The target, an archaeal ArnR1-like winged helix-turn-helix domain-containing protein: MAAGYRTHVSIIADILSTAKQYSYEGYDSGATVTHLIRKANVPYQRLSSIVSTLTQSGLLYENSAKYKISEKGIEFLKAYSEFKEFAESFGLKI

The starting antibody Fv: VH: QVQLVQSGAEVKKPGSSVKVSCKASGGFFLFWSIHWVRQAPGQGLEWMGEIVIFLDKADYNQRFKGRVTITADESTSTAYMELSSLRSEDTAVYYCARSNLPTDMHALDIWGQGTLVTVSS VL: DIVMTQTPLSLSVTPGQPASISCRSSQSLVDDDGGTLLHWYLQKPGQSPQLLIYEVSNRYSGVPDRFSGSGSGTDFTLKISRVEAEDVGVYYCMQSVQLPFTFGQGTKLEIK

Computed backbone of the complex, before any changes:
Amino acid sequence: MAAGYRTHVSIIADILSTAKQYSYEGYDSGATVTHLIRKANVPYQRLSSIVSTLTQSGLLYENSAKYKISEKGIEFLKAYSEFKEFAESFGLKI
Amino acid sequence: QVQLVQSGAEVKKPGSSVKVSCKASGGFFLFWSIHWVRQAPGQGLEWMGEIVIFLDKADYNQRFKGRVTITADESTSTAYMELSSLRSEDTAVYYCARSNLPTDMHALDIWGQGTLVTVSS
Amino acid sequence: DIVMTQTPLSLSVTPGQPASISCRSSQSLVDDDGGTLLHWYLQKPGQSPQLLIYEVSNRYSGVPDRFSGSGSGTDFTLKISRVEAEDVGVYYCMQSVQLPFTFGQGTKLEIK
Repeated sequence: MAAGYRTHVSIIADILSTAKQYSYEGYDSGATVTHLIRKANVPYQRLSSIVSTLTQSGLLYENSAKYKISEKGIEFLKAYSEFKEFAESFGLKI
Repeated sequence: QVQLVQSGAEVKKPGSSVKVSCKASGGFFLFWSIHWVRQAPGQGLEWMGEIVIFLDKADYNQRFKGRVTITADESTSTAYMELSSLRSEDTAVYYCARSNLPTDMHALDIWGQGTLVTVSS
Repeated sequence: DIVMTQTPLSLSVTPGQPASISCRSSQSLVDDDGGTLLHWYLQKPGQSPQLLIYEVSNRYSGVPDRFSGSGSGTDFTLKISRVEAEDVGVYYCMQSVQLPFTFGQGTKLEIK
């Protein structure tokens, strides 16, 4: 199914960035669904589908309804930043 | 220049397997999906499945009942489609094609040159 | 599966004249974001398919402006305002709103 992750790579980047922000605040750390909804600005059902896919693919870890970025997720963000920098050098805003 | 270059034609016997490669050059392969589409002689186009590279997640047309496996190797920018338990009806040209996910274009904008697979007894 | 039905299946056109190809889907092609995921491809003789029109009406880079697409919901049309010799081939519509992606059966365009 062509869920939101197929259409909006920037939404995936926002979710992973949010999870990264909350990943280093001790053993109770991690982004909640509320943190993710606020940043992603998409309906809950769509967010839930994207987060499930990212967890299954190993870009996020889930523990007790908290989401932390994985090393694979960090690598995605780095590559995405490089892609955005390249696109912006041609005057494109991603 | 973005290109997809496929492996060469193959002649196979019924019951065997074939693995077709699709090597990408140019662009940001991590952010693509690679699709496999086949075309039997004189027939139309049939979607077989896809892989979303950054997820390493494949999805398949159920009509193939698990005979198709799609994989990718990010380090070599190459996708693969393996079709097993070959039948004469599988004689076709097999195309790979990409969708560039960051542009939100859900279309297949770049296609490989096609790989003829002939299954004969 | 979403069934895509093209008409006509074959079309013979005098050079310089218009051509029109219809594609109908068995259900709506509007996705959750309000986009309509209907695309048109041309396969010239002996070649791979090439993208012409994406999301109903957007011409892909390098596609001449004599090609235009229209439609909504389940009914779509590709038009060629003035057919040229290089336009011969088989035209396919495709939906990408749900898996499996499906194509129309194709419309063969010939010059008469």

Binder residues are marked HC (heavy chain) or LC (light chain), and unmarked residues are the target's. Numbering is sequential along each chain. All structures and outcomes reflect a prediction model's reading of the interface rather than laboratory measurement.

The site is largely hydrophobic. HC F28 and HC F31 in CDR-H1 cover a helical face made of F76, A79, Y80, F83 and F86. In CDR-H2, HC F54 meets I12 and F76, while HC L55 lies against Y5, T53 and S57. HC E50 and LC D33 form salt bridges with R6 and R46, respectively.

## Step 1: HC L55E

HC L55E is far inferior to the start by the score. The leucine rests on Y5, T53 and S57, with a backbone hydrogen bond to S57, whereas the glutamate variant cannot be placed reliably. Burying a charge here is probably costly. The start remains the running best.

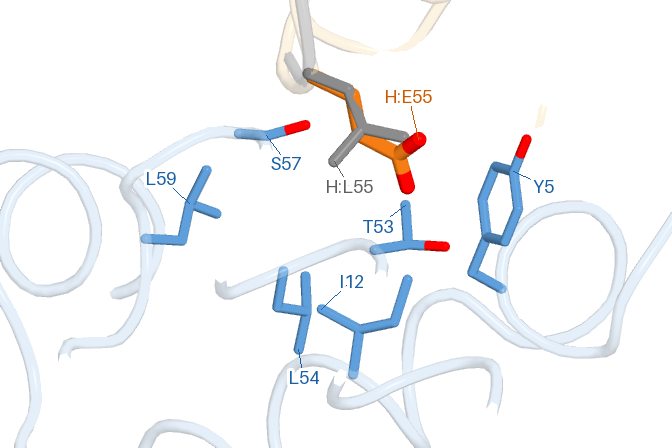
HC L55E laid onto the earlier pose near Y5, T53 and S57, with the old side chain gray, the new one orange and target residues blue. Dashes in these pictures mark polar contacts in a single prediction; the discussion ignores those that don't recur across predictions.

## Step 2: HC T103L + LC G35K

With HC T103L + LC G35K, the modelled interaction gets much stronger, and both mutations carry forward. Neither original residue has a steady contact. HC L103 now grazes the hydrophobic F83 and I94, while LC K35 sits near the like-charged R6. HC F54 adds T7 and V9, HC L101 reaches T7, and LC L99 leaves M1. Chemistry points to the leucine, but this step cannot separate the two.

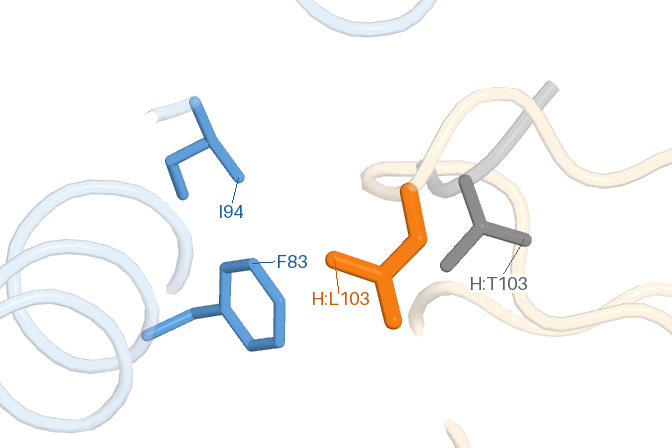
HC T103L beside F83 and I94.

## Step 3: HC F54M

HC F54M makes the modelled interaction much weaker and is dropped. Methionine keeps V9, I12 and F76 but loses T7. The salt bridges from HC D104 and LC D31 to R6 also disappear, although LC F101 now meets that arginine. A rigid ring may fill this patch better than a flexible chain.

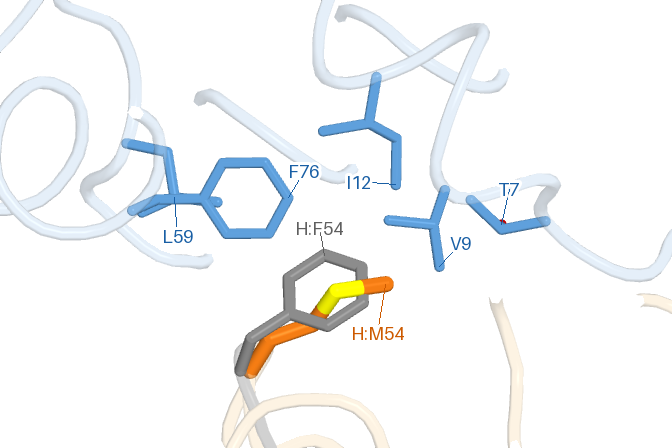
HC F54M among T7, V9, I12, L59 and F76.

## Step 4: HC L30Y

HC L30Y is superior by the score and joins the running best. Leucine only brushes A79, whereas tyrosine lies against both F76 and A79. Broader coverage of the helix seems to outweigh losing the HC P102 contact with V9 and the HC D104 salt bridge to R6.

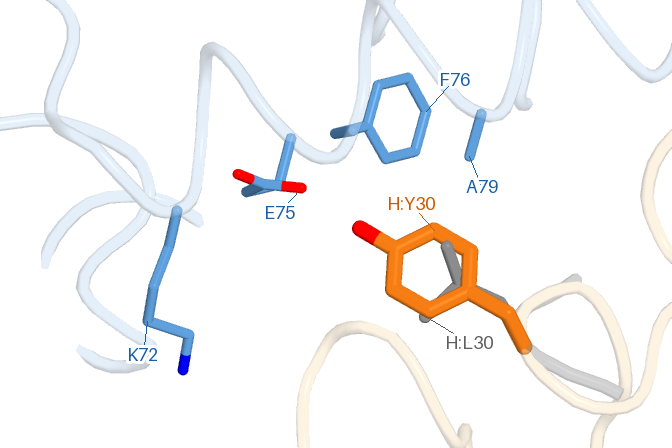
HC L30Y alongside K72, E75, F76 and A79.

## Step 5: HC H106M

HC H106M leaves the score essentially unchanged, so histidine stays. Both side chains rest against R6, suggesting that this contact does not require a ring.

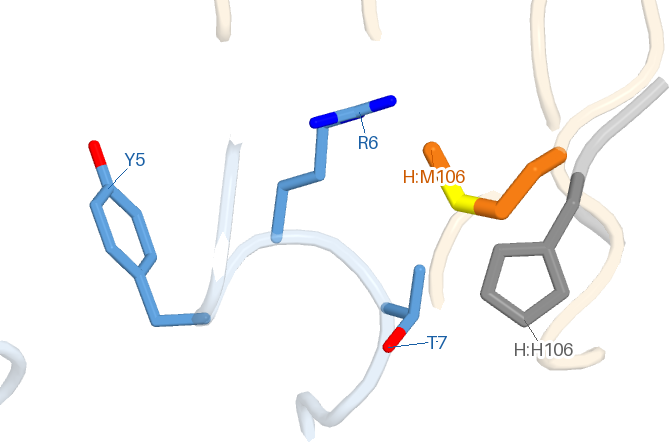
HC H106M near Y5, R6 and T7.

## Step 6: HC N100H + LC L37T

The pair HC N100H + LC L37T is inferior by the score and is not kept. Histidine reaches F83, where asparagine has no steady partner, but threonine gives up the leucine's faint contact with R6. The pose shifts, and HC F54 loses V9. Either mutation could be responsible.

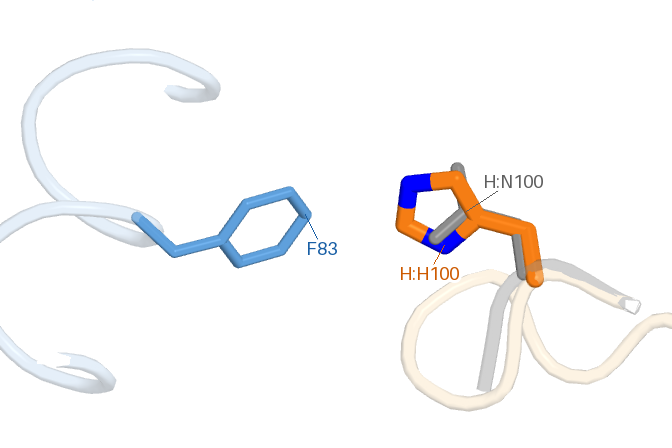
HC N100H next to F83.

## Step 7: HC L101I + LC F101N

After HC L101I + LC F101N, the modelled interaction gets weaker, and the running best stands. Isoleucine settles against V9, where leucine only skims T7 and V9. LC position 101 has no steady target contact either way. The binder shifts, separating HC F31 from V9 and HC H106 from R6, perhaps because the mutations alter how the loops are supported.

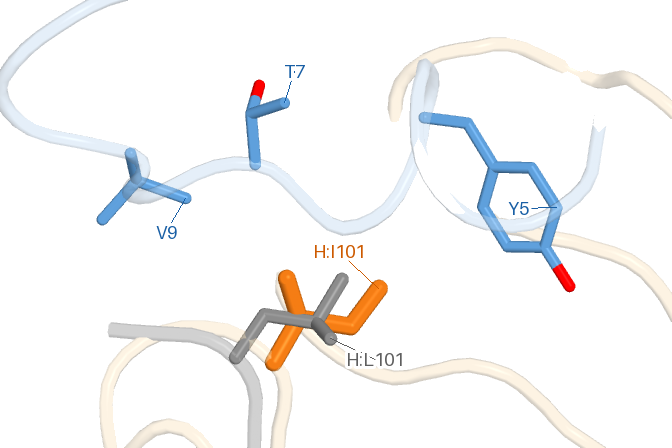
HC L101I with Y5, T7 and V9.

## Step 8: HC E50F + HC M105I

HC E50F + HC M105I is inferior by the score and is set aside. Neither position steadily touches the target in the running best. HC F50 gains Y5, while HC I105 stays out of contact. HC P102 regains V9, and new hydrogen bonds link HC K57 to Q56 and LC V97 to R6. These added contacts do not explain the decline.

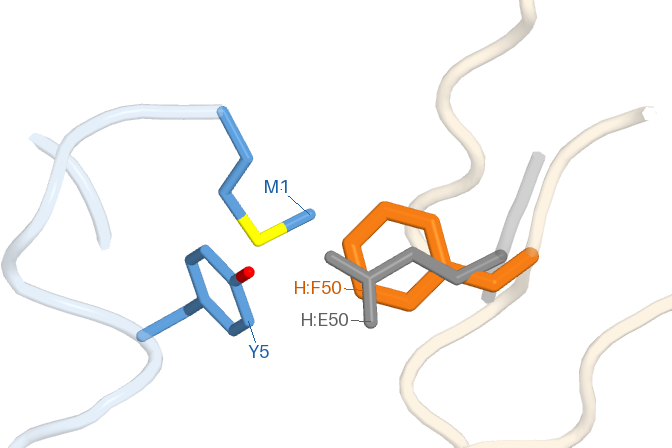
HC E50F near M1 and Y5.

## Step 9: HC F28R + LC V97L

HC F28R + LC V97L greatly weakens the modelled interaction, so neither is retained. Beforehand, HC F28 covers F83 and F86, and LC V97 lightly touches G4 and R6. Afterward, no dependable pose emerges. Putting a charge against two phenylalanines is the likelier cause, though it is not tested alone.

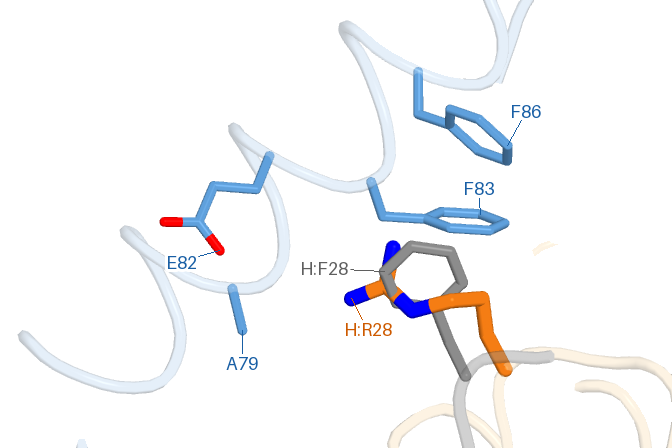
HC F28R with A79, E82, F83 and F86.

## Step 10: HC F31L + LC D33W

HC F31L + LC D33W is far inferior by the score and is discarded. In the running best, HC F31 contacts V9, F76, A79, Y80 and F83, and LC D33 pairs with R46. The variant adopts a different pose: HC L31 meets E71 and I74, while LC W33 lies against S29, Y61, E62, N63 and K68 and hydrogen-bonds to the S29 backbone. The new contacts apparently cannot replace the aromatic cluster and salt bridge.

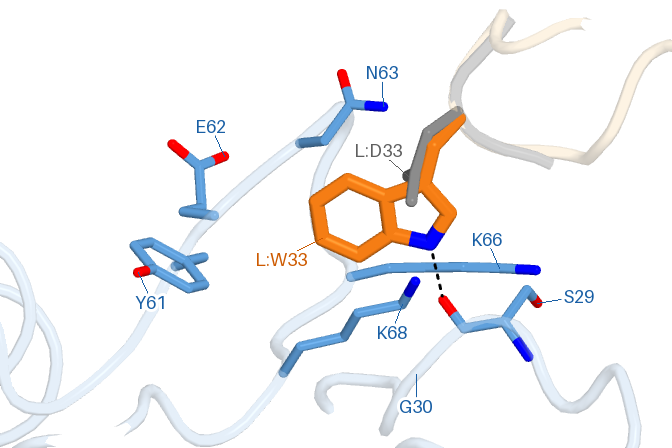
LC D33W near S29, Y61, E62, N63 and K68, with the old binder laid onto the new pose.

## Step 11: LC K35G

The reversion LC K35G scores about level with the running best, which keeps its lysine. The pose shifts, but neither residue holds a target contact. This suggests that HC T103L supplies the gain in step 2, although the background now also includes HC Y30.

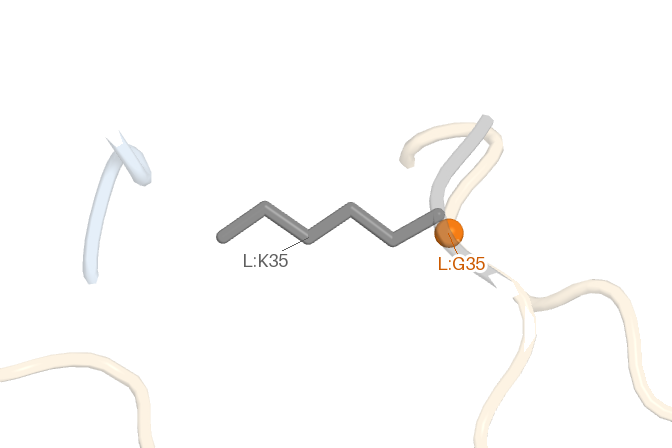
LC K35G, with no target residue close enough to draw.

## Step 12: HC S99I + HC N100L

With HC S99I + HC N100L, the modelled interaction gets stronger, giving a new running best. Neither original residue engages the target, nor does HC I99, but HC L100 reaches F83. HC F54 also gains L59, and HC P102 regains V9. Histidine reaches F83 too in step 6, so that contact alone is no guarantee. Nonpolar leucine may suit it better, but both steps include a second mutation.

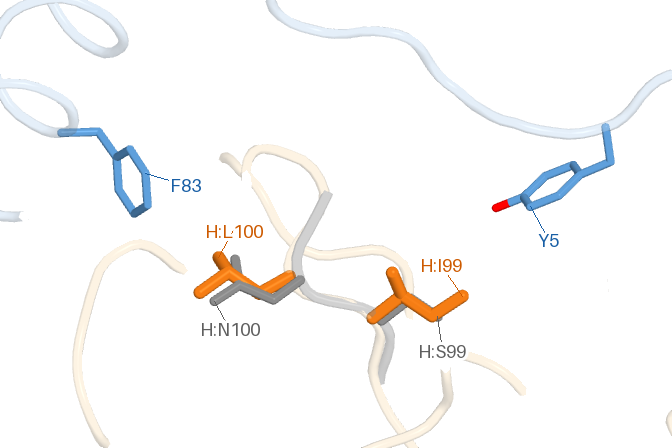
HC S99I + HC N100L with Y5 and F83.

## Step 13: HC F31V

HC F31V is far inferior by the score, and phenylalanine stays. Valine retains F83 but loses V9, F76, A79 and Y80, while HC L55 picks up L59. Hydrophobicity alone seems insufficient here, since a small branched side chain lacks the ring's reach.

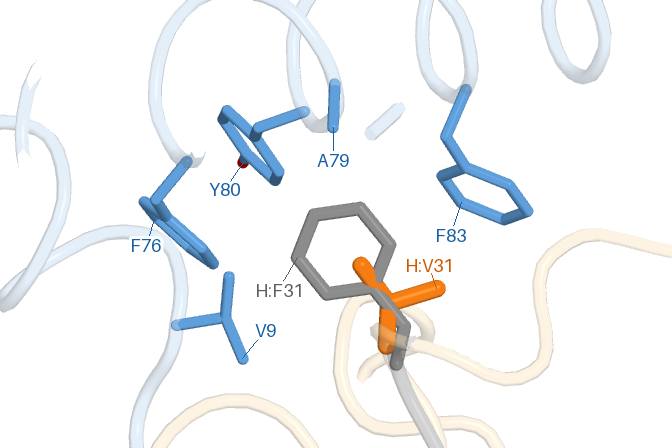
HC F31V among V9, F76, A79, Y80 and F83.

## Step 14: HC L101R + LC D33G

Under HC L101R + LC D33G, the modelled interaction gets much weaker, and both are dropped. In the running best, HC L101 rests on T7, while LC D33 forms salt bridges with R6 and R46 and a hydrogen bond with H8. The variant has no reliable placement. Removing an acid and adding a base near target arginines could each contribute.

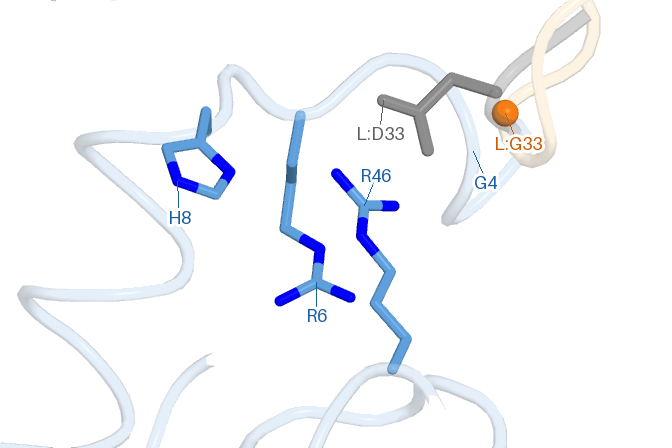
LC D33G with G4, R6, H8 and R46.

## Step 15: LC D32E + LC V97M

LC D32E + LC V97M is comparable by the score and is not adopted. Marginal contacts become fuller ones: LC E32 touches A3 and forms a salt bridge with R46, and LC M97 makes a backbone-to-backbone hydrogen bond with Y5. LC L37 also meets R6. The contacts leave the lack of improvement unexplained.

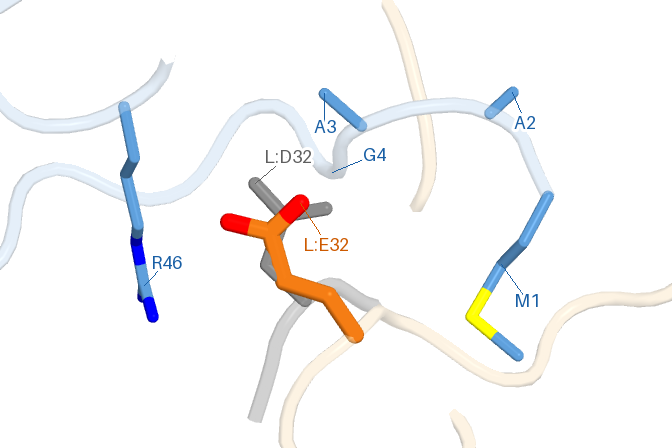
LC D32E near A3, G4 and R46.

## The resulting design

The overall best comes from step 12 and is far superior to the start by the score. It carries HC L30Y + HC S99I + HC N100L + HC T103L + LC G35K, and its interface is predicted with confidence.

Its sequence: VH: QVQLVQSGAEVKKPGSSVKVSCKASGGFFYFWSIHWVRQAPGQGLEWMGEIVIFLDKADYNQRFKGRVTITADESTSTAYMELSSLRSEDTAVYYCARILLPLDMHALDIWGQGTLVTVSS VL: DIVMTQTPLSLSVTPGQPASISCRSSQSLVDDDGKTLLHWYLQKPGQSPQLLIYEVSNRYSGVPDRFSGSGSGTDFTLKISRVEAEDVGVYYCMQSVQLPFTFGQGTKLEIK

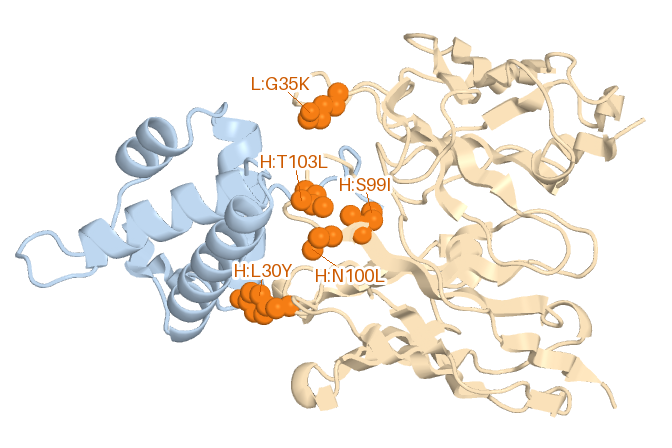
The final complex, with the target pale blue, the binder pale orange and side chains that differ from the start as orange spheres.

## What the target wants

The predictions favor aromatic side chains on the helical face from F76 to F86 and the adjoining V9 and I12 patch. Single mutations support phenylalanine at HC 31 and HC 54 and tyrosine at HC 30, along with leucine over glutamate at HC 55, beside T53 and S57. Paired mutations give more tentative support to HC F28 and to leucines at HC 100 and HC 103 near F83.

Around R6, H8 and R46, the favored design presents the acids LC D31 and LC D33, though neither is tested alone. HC 106 tolerates methionine, and LC 35 accepts glycine or lysine.

The predictions argue against shrinking the central rings, adding charge at hydrophobic contacts or removing LC D33. Extra contacts near the target's N-terminal loop bring no dependable gain, so preserving the heavy chain's aromatic and leucine packing comes first.